Target, a YgiT-type zinc finger domain-containing protein from Lentisphaerota: MICDNCGKNRAFKRKMTHSYGKGKNLVLIENIPVIDCPDCGEQVLTSDTLKEIENIRKGGDKQLKQRFIPVAQFA

Starting binder, a 117-residue nanobody (numbered sequentially, not by an antibody scheme): QVQLVESGGGLVQAGGSLRLSCAASGIAIEDYSLAWYRQDPGKQRALVARIADDGSTFYDDSVKGRFTISRDNAKNTVHLQMNSLKPEDTAVYYCNARNVFRGLNYWGQGTQVTVSS

The predicted pose of the binder on its target:
């Protein structure tokens, strides 16, 4: 697809994982749809995707899958 | 409050070099895609160089081999080394920090680069 930043026609959709918050409030959101341009490095999330992320972070329509993650702390 | 402050612009003769710096405050740049854009009078800003949070770099074809973007997450700075400067490189250069996953997009005030023949 055409990149809105550089105009080349090699942008493509992919899915990415991103973490939000810190410590006990950490939320991992997987399979975020991203438009990625290999030529200029521009990444784009649609406004609908950003709204969905905000709803997830606010505790909207969800039962979040839980995972146990080992945590190391320096004293 | 977030600020990006550019420095290092100025007047230089063709063939010369400049190093632009951008100091960030109010954010930790390690989570941001950082870029330099240029703006010519009456035109939209155009990408010059980008360095992603993973260190991947991207350059406009007109500057490949002459310009180098770099980031220093510990000092919270991004740089553009501009070598072999040409009169057509004359523009206002803007620092940009973007976190697309949080919908965040910050711009500096710009620094003038003027290359005389």
């Amino acid at each position: 697809m055409i990149c809105d930043n550089c105009g080349k026609n090699r942008a493509f959709k992919r899915k990415m994982t991103h973490s939000y918050g810190k410590g006990k409030n950490l939320v991992l959101i997987e399979n975020i749809p991203v438009i990625d341009c290999p030529d200029c490095g521009e990444q784009v999330l649609t406004s609908d995707t950003l709204k969905e992320i905000e709803n997830i972070r606010k505790g909207g329509d969800k039962q979040l899958k839980q995972r146990f993650i080992p945590v190391a702390q320096f004293a | 409050q977030v600020q990006l402050v550019e420095s290092g612009g100025g007047l230089v003769q063709a063939g010369g070099s400049l190093r632009l710096s951008c100091a960030a405050s109010g954010i930790a740049i390690e989570d941001y895609s950082l870029a330099w854009y240029r703006q010519d009078p009456g035109k939209q800003r155009a990408l010059v160089a980008r360095i992603a949070d993973d260190g991947s770099t991207f350059y406009d074809d007109s500057v490949k081999g002459r310009f180098t973007i770099s980031r220093d997450n510990a000092k919270n700075t991004v740089h553009l080394q501009m070598n072999s400067l040409k009169p057509e490189d004359t523009a206002v250069y803007y620092c940009n920090a973007r976190n697309v996953f949080r919908g965040l997009n910050y711009w500096g005030q710009g620094t003038q680069v003027t290359v005389s023949s």

The site on the target had a largely hydrophobic patch, formed by Met16, His18, Tyr20, Ile32, Val34 and Leu45, and a more polar stretch around Cys40, Gly41 and Glu42. The binder's CDR3 covered the patch and reached target Glu42, while CDR2 and part of the framework met the polar stretch and nearby loops. All structures and effects here were computed, not measured.

Step 1 made the binder mutations Arg50→Gln and Phe101→Asn, and the variant was predicted to bind far less tightly than the starting design. In CDR2, Arg50 had formed a salt bridge with target Glu42 and a hydrogen bond to the backbone of Cys40. In CDR3, Phe101 had rested against target Met16, His18, Ile32, Val34 and Leu45. With both charge and ring gone, the binder could not be placed reliably.

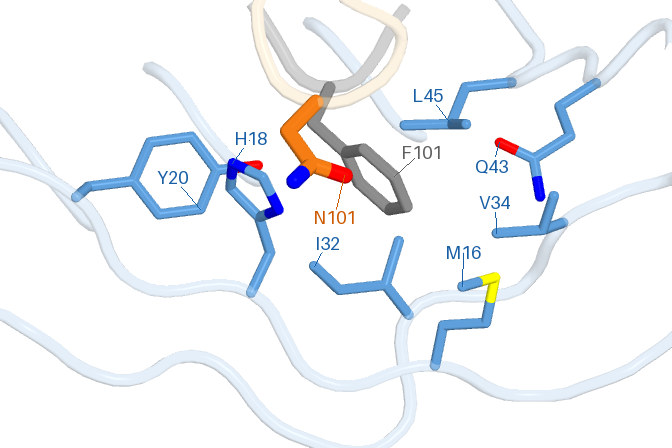
Phe101→Asn overlaid on the earlier pose near target Met16, His18 and Ile32, with the old side chain gray, the new one orange and target residues blue. Here and below, any dashes link polar atoms that lie close in one sampled model; a bond that most other predictions lack is treated as absent in the text.

Step 2 combined Phe58→Tyr, Val100→Trp and Arg102→Ile, and predicted binding trailed the start by a wide margin. Phe58 in CDR2 had touched target Cys40 and Gly41; in CDR3, Val100 had touched target Gln43 and Leu45, and Arg102 target Tyr20. Tryptophan may have been too bulky for the valine's place, but no dependable structure emerged to show it.

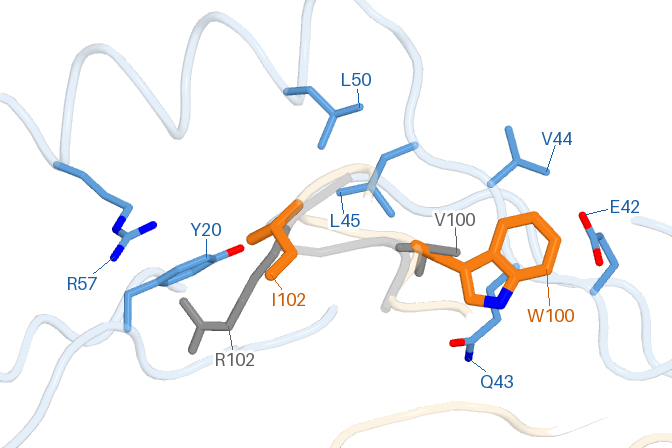
Val100→Trp and Arg102→Ile on the earlier pose, with target Tyr20, Gln43 and Leu45.

With Phe101→Leu and Arg102→Leu in step 3, computed binding strength was much lower than at the start. The binder's position became uncertain. Leucine kept position 101 hydrophobic but perhaps covered the patch less well than a flat ring, and the second mutation may have disturbed the contact with target Tyr20.

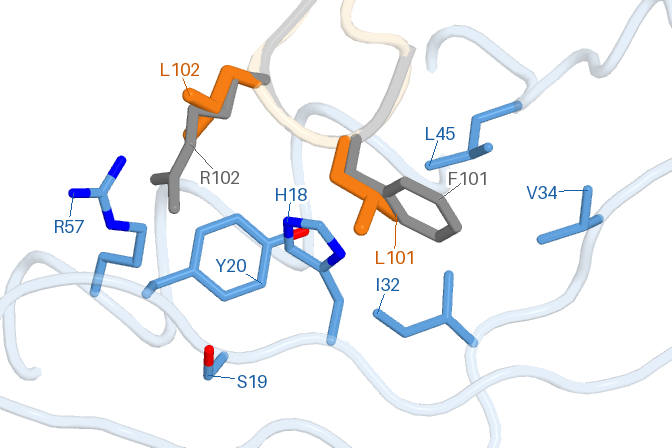
Phe101→Leu and Arg102→Leu on the earlier pose, with target His18, Tyr20 and Leu45.

The Ser56→Leu variant of step 4 was predicted to engage the target about as strongly as the starting design did. Neither residue at this CDR2 position made a lasting contact, so the added hydrophobic surface probably had nothing to meet. The mutation was not kept.

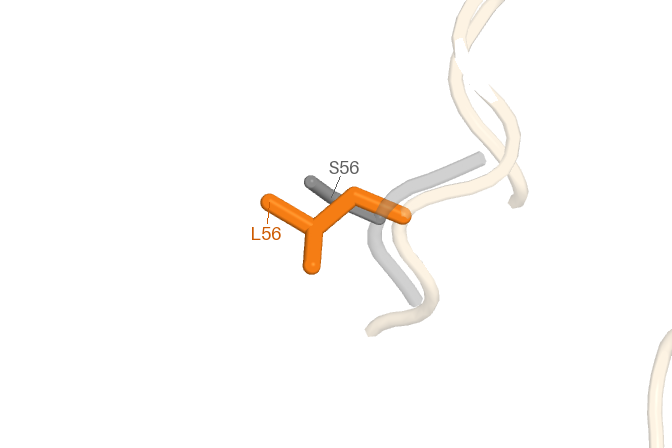
Ser56→Leu, with no target residue near enough to draw.

Step 5 tried Phe101→Trp, which was expected to bind less tightly than the start. A larger ring might have covered more of the target's hydrophobic patch, but the modelled binder found no clear position, leaving no contacts to explain the loss.

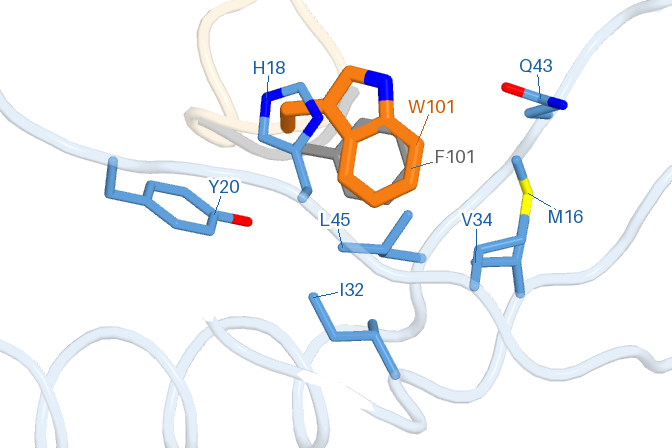
Phe101→Trp among target Met16, His18, Tyr20 and Val34.

For Phe101→Tyr with Arg102→Phe in step 6, modelled binding fell far behind the start. There was no trustworthy pose. A hydroxyl is costly to bury among residues like target Ile32 and Leu45, though its effect could not be separated from that of the new ring at binder position 102.

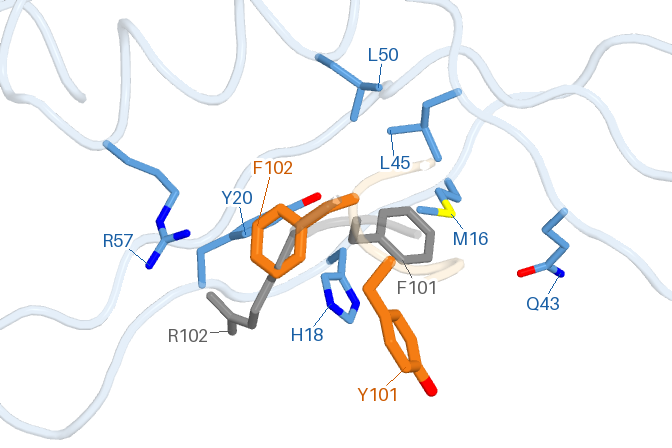
Phe101→Tyr and Arg102→Phe beside target His18, Tyr20 and Arg57.

Step 7 made Phe101→Asn alone, and predicted binding strength was far below that of the starting design. The complex was again poorly defined, presumably because a small polar amide could not replace the ring's hydrophobic packing. This mutation was enough to account for step 1, leaving the effect of Arg50→Gln unknown.

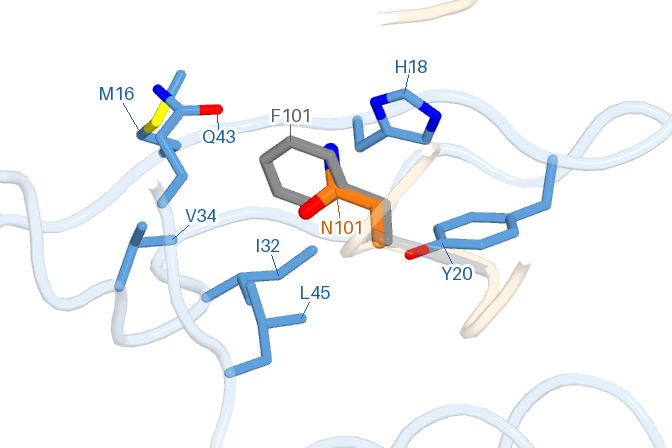
Phe101→Asn on the earlier pose, with target Ile32, Val34 and Leu45.

In step 8, the Arg50→Asp, Asn99→His and Phe101→Leu variant was computed to engage the target far less strongly than the start. It had no settled pose. Aspartate would put a negative charge near target Glu42, and leucine again removed the ring from the patch. Binder Asn99 in CDR3 had no stable contact to lose, but any of the mutations could have contributed.

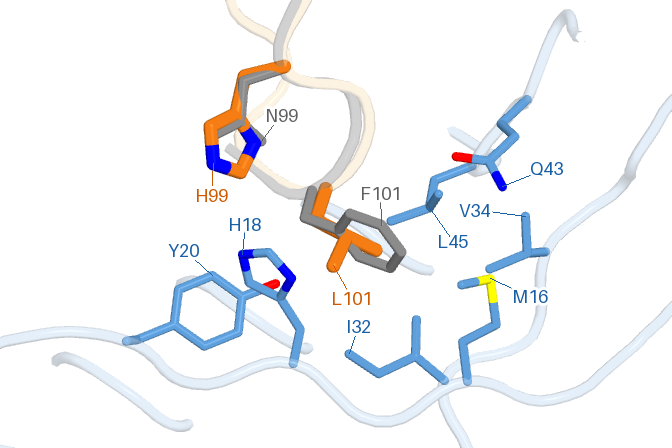
Phe101→Leu and Asn99→His on the earlier pose, with target His18, Gln43 and Leu45.

Step 9 introduced Ala52→Gly, Ser56→Ile and Arg102→Tyr, and this variant was predicted to bind more tightly than the start. Binder Arg102 had sat near the like charge of target Arg57; tyrosine kept the packing against target Tyr20 and plausibly relieved that repulsion. Binder Phe101 also gained packing with target Tyr20 and lost it with Val34. The two CDR2 positions had no persistent contact before or after, though indirect effects were possible. All three mutations were carried forward.

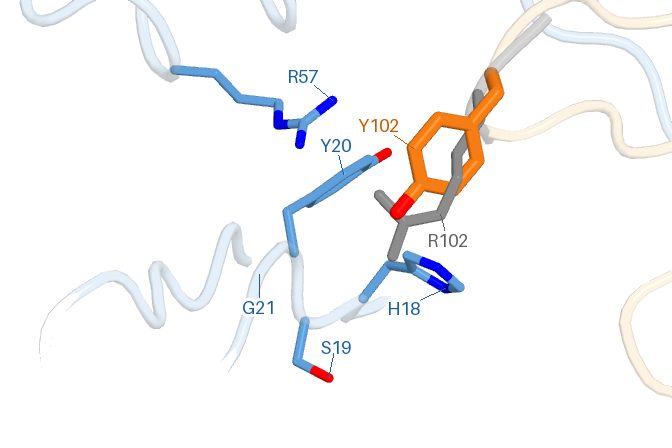
Arg102→Tyr beside target Tyr20, Gly21 and Arg57.

Predicted binding by the Phe101→Ser variant of step 10 lagged far behind that of the new best design. The ring had lain against target Met16, His18, Tyr20, Ile32 and Leu45. Serine, likely too small and polar for that surface, left the binder without a reliable placement.

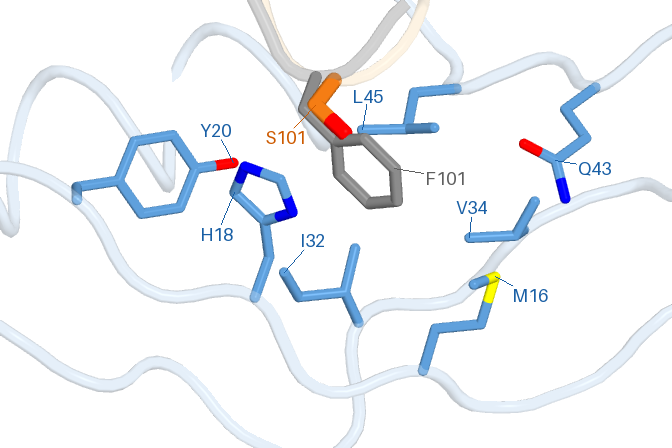
Phe101→Ser on the earlier pose, with target Met16, Tyr20 and Ile32.

For Arg98→Leu in step 11, modelled binding strength was much lower than for the best design so far. This CDR3 arginine had formed a salt bridge with target Glu42, which leucine cannot do. No convincing pose remained, suggesting that the charge pair helped anchor the loop.

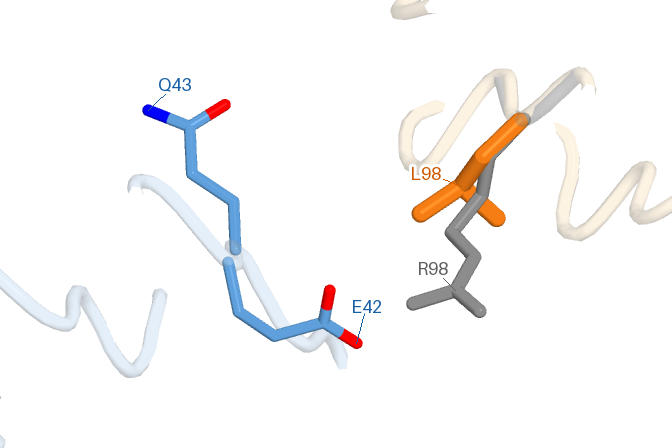
Arg98→Leu on the earlier pose, with target Glu42 and Gln43.

Step 12 paired Arg98→Lys with Phe101→Trp, and the variant was predicted to engage the target more strongly than the best design so far. Lysine preserved the salt bridge to target Glu42. Tryptophan kept the phenylalanine's contacts, including the backbone hydrogen bond to target Tyr20, and also reached target Val34, while binder Arg50 gained packing against target Glu42. Both mutations were kept. Since tryptophan alone had fared worse in step 5, its fit seemed to depend on Lys98, the step 9 mutations, or both.

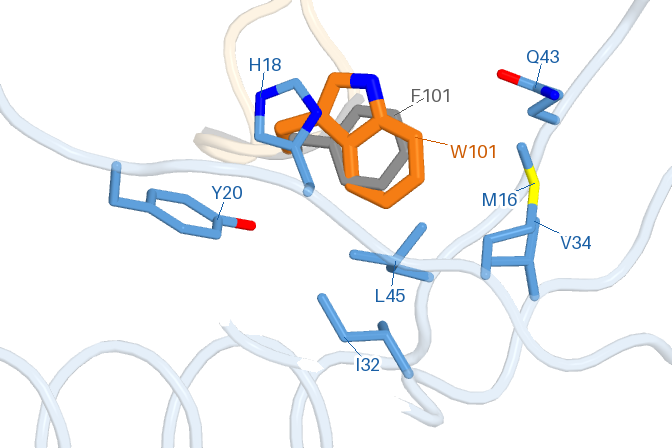
Phe101→Trp among target Tyr20, Ile32, Val34 and Leu45.

The Arg50→Lys, Lys98→Ser and Val100→Ile variant of step 13 was expected to bind far less tightly than the best design so far. Binder Lys50 still paired with target Glu42, but lacked the arginine's packing and hydrogen-bonded to the backbone of target Gly41 instead of Cys40. Binder Ser98 lost the salt bridge, whereas Ile100 retained contact with target Gln43 and Leu45. The missing charge at 98 was a likely cause, consistent with step 11, though not isolated here.

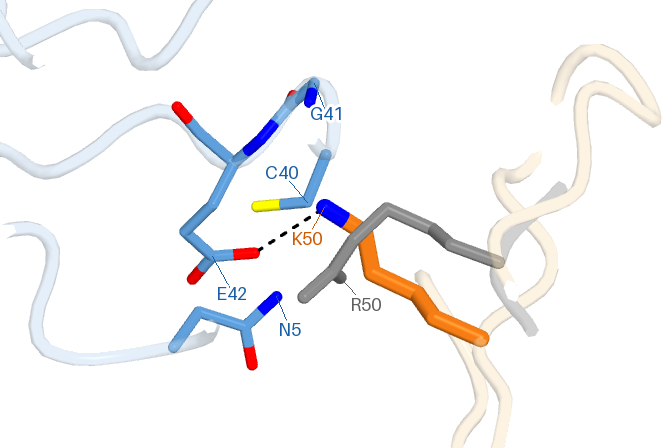
Arg50→Lys beside target Cys40, Gly41 and Glu42.

Step 14 made Gly52→Arg, and computed binding surpassed that of the best design so far. Where glycine had made no regular contact, the arginine just grazed target Asp36, Gly41 and Gln43. Attraction to the acidic Asp36 may have helped, but such light contacts did not fully explain the gain. Arg52 was carried forward.

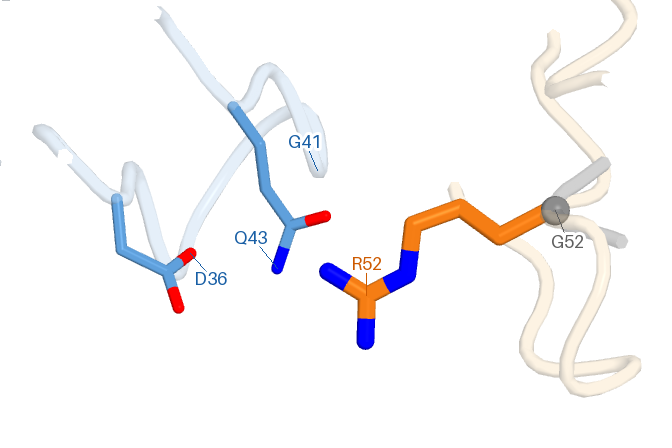
Gly52→Arg near target Asp36, Gly41 and Gln43.

With Phe58→Trp in step 15, predicted binding strength was lower than for the best design so far. Phenylalanine had lain over target Cys40 and Gly41; tryptophan lay against Asp39 and Cys40 and hydrogen-bonded to the Asp39 backbone. The new bond apparently did not make up for leaving Gly41.

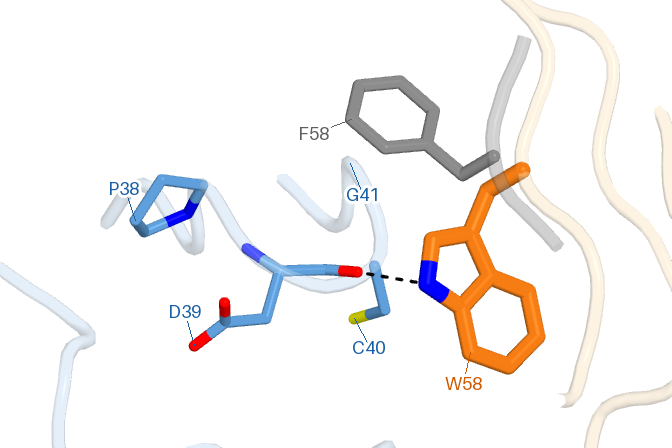
Phe58→Trp beside target Asp39, Cys40 and Gly41.

In step 16, the Arg52→Thr and Gly103→His variant was modelled as engaging the target much less strongly than the best design so far. The binder adopted a different pose, with its Thr52 against target Arg14. In CDR3, Gly103 had brushed target Leu50, while histidine held no consistent contact. Losing either the arginine's charge or the glycine's flexibility could have been responsible.

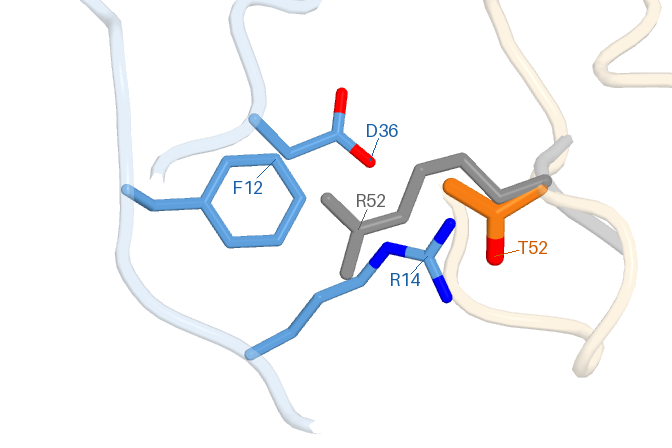
Arg52→Thr near target Phe12, Arg14 and Asp36, with the old binder overlaid on the new pose.

Step 17 tried Phe58→Tyr, which was predicted to bind about as tightly as the best design so far. The ring still covered target Cys40 and Gly41, and the hydroxyl gained no contact. Phe58 was retained. The result hinted that the loss in step 2 came from the other mutations, although the background differed.

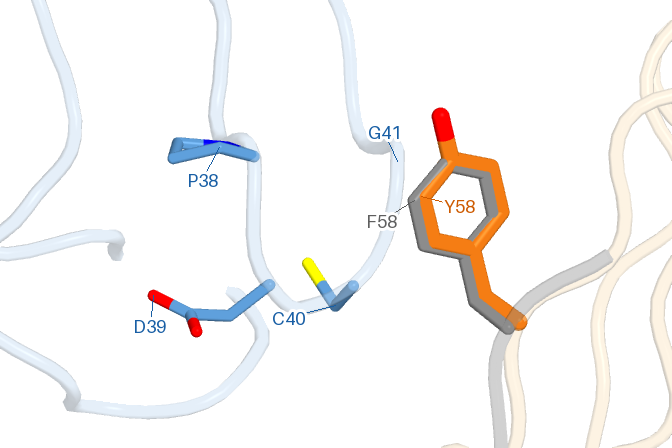
Phe58→Tyr beside target Pro38, Cys40 and Gly41.

The best design overall came from step 14 and was predicted to bind far better than the start, with a confidently modelled interface. Its net mutations were Ala52→Arg, Ser56→Ile, Arg98→Lys, Phe101→Trp and Arg102→Tyr.

Final sequence: QVQLVESGGGLVQAGGSLRLSCAASGIAIEDYSLAWYRQDPGKQRALVARIRDDGITFYDDSVKGRFTISRDNAKNTVHLQMNSLKPEDTAVYYCNAKNVWYGLNYWGQGTQVTVSS

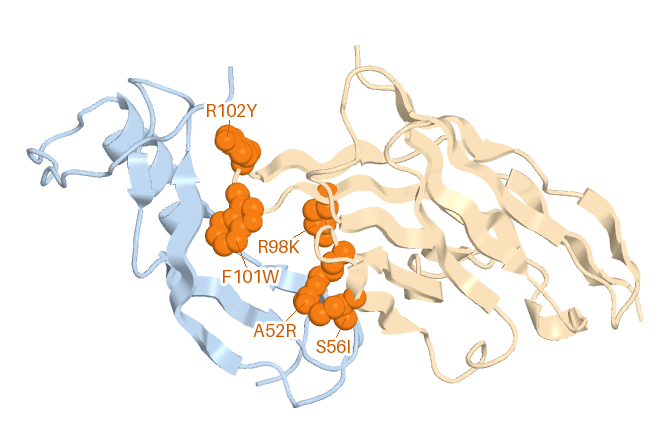
The final complex, with the target pale blue, the binder pale orange and side chains that differ from the start as orange spheres.

The predictions favored a large aromatic residue at binder position 101 on the target's hydrophobic patch: phenylalanine, or tryptophan in the later background with Lys98 and Tyr102. Beside it, they favored a compact valine at 100 against target Gln43 and Leu45, and an uncharged tyrosine at 102 against target Tyr20, though neither position was tested alone. On the polar side, they favored positive charges facing target Glu42, with arginine at 50 and lysine or arginine at 98, plus arginine at 52 near target Asp36. Phenylalanine or tyrosine suited 58, framework Tyr37 and Leu47 supported the interface at target Asn5 and Cys40, and position 56 appeared to matter little.

The clearest things to avoid were small polar residues at binder position 101, loss of the positive charge at 98 and tryptophan at 58. Leucine or tyrosine at 101, tryptophan at 100 and replacements for Arg50 also accompanied large predicted losses, but were only tried alongside other mutations.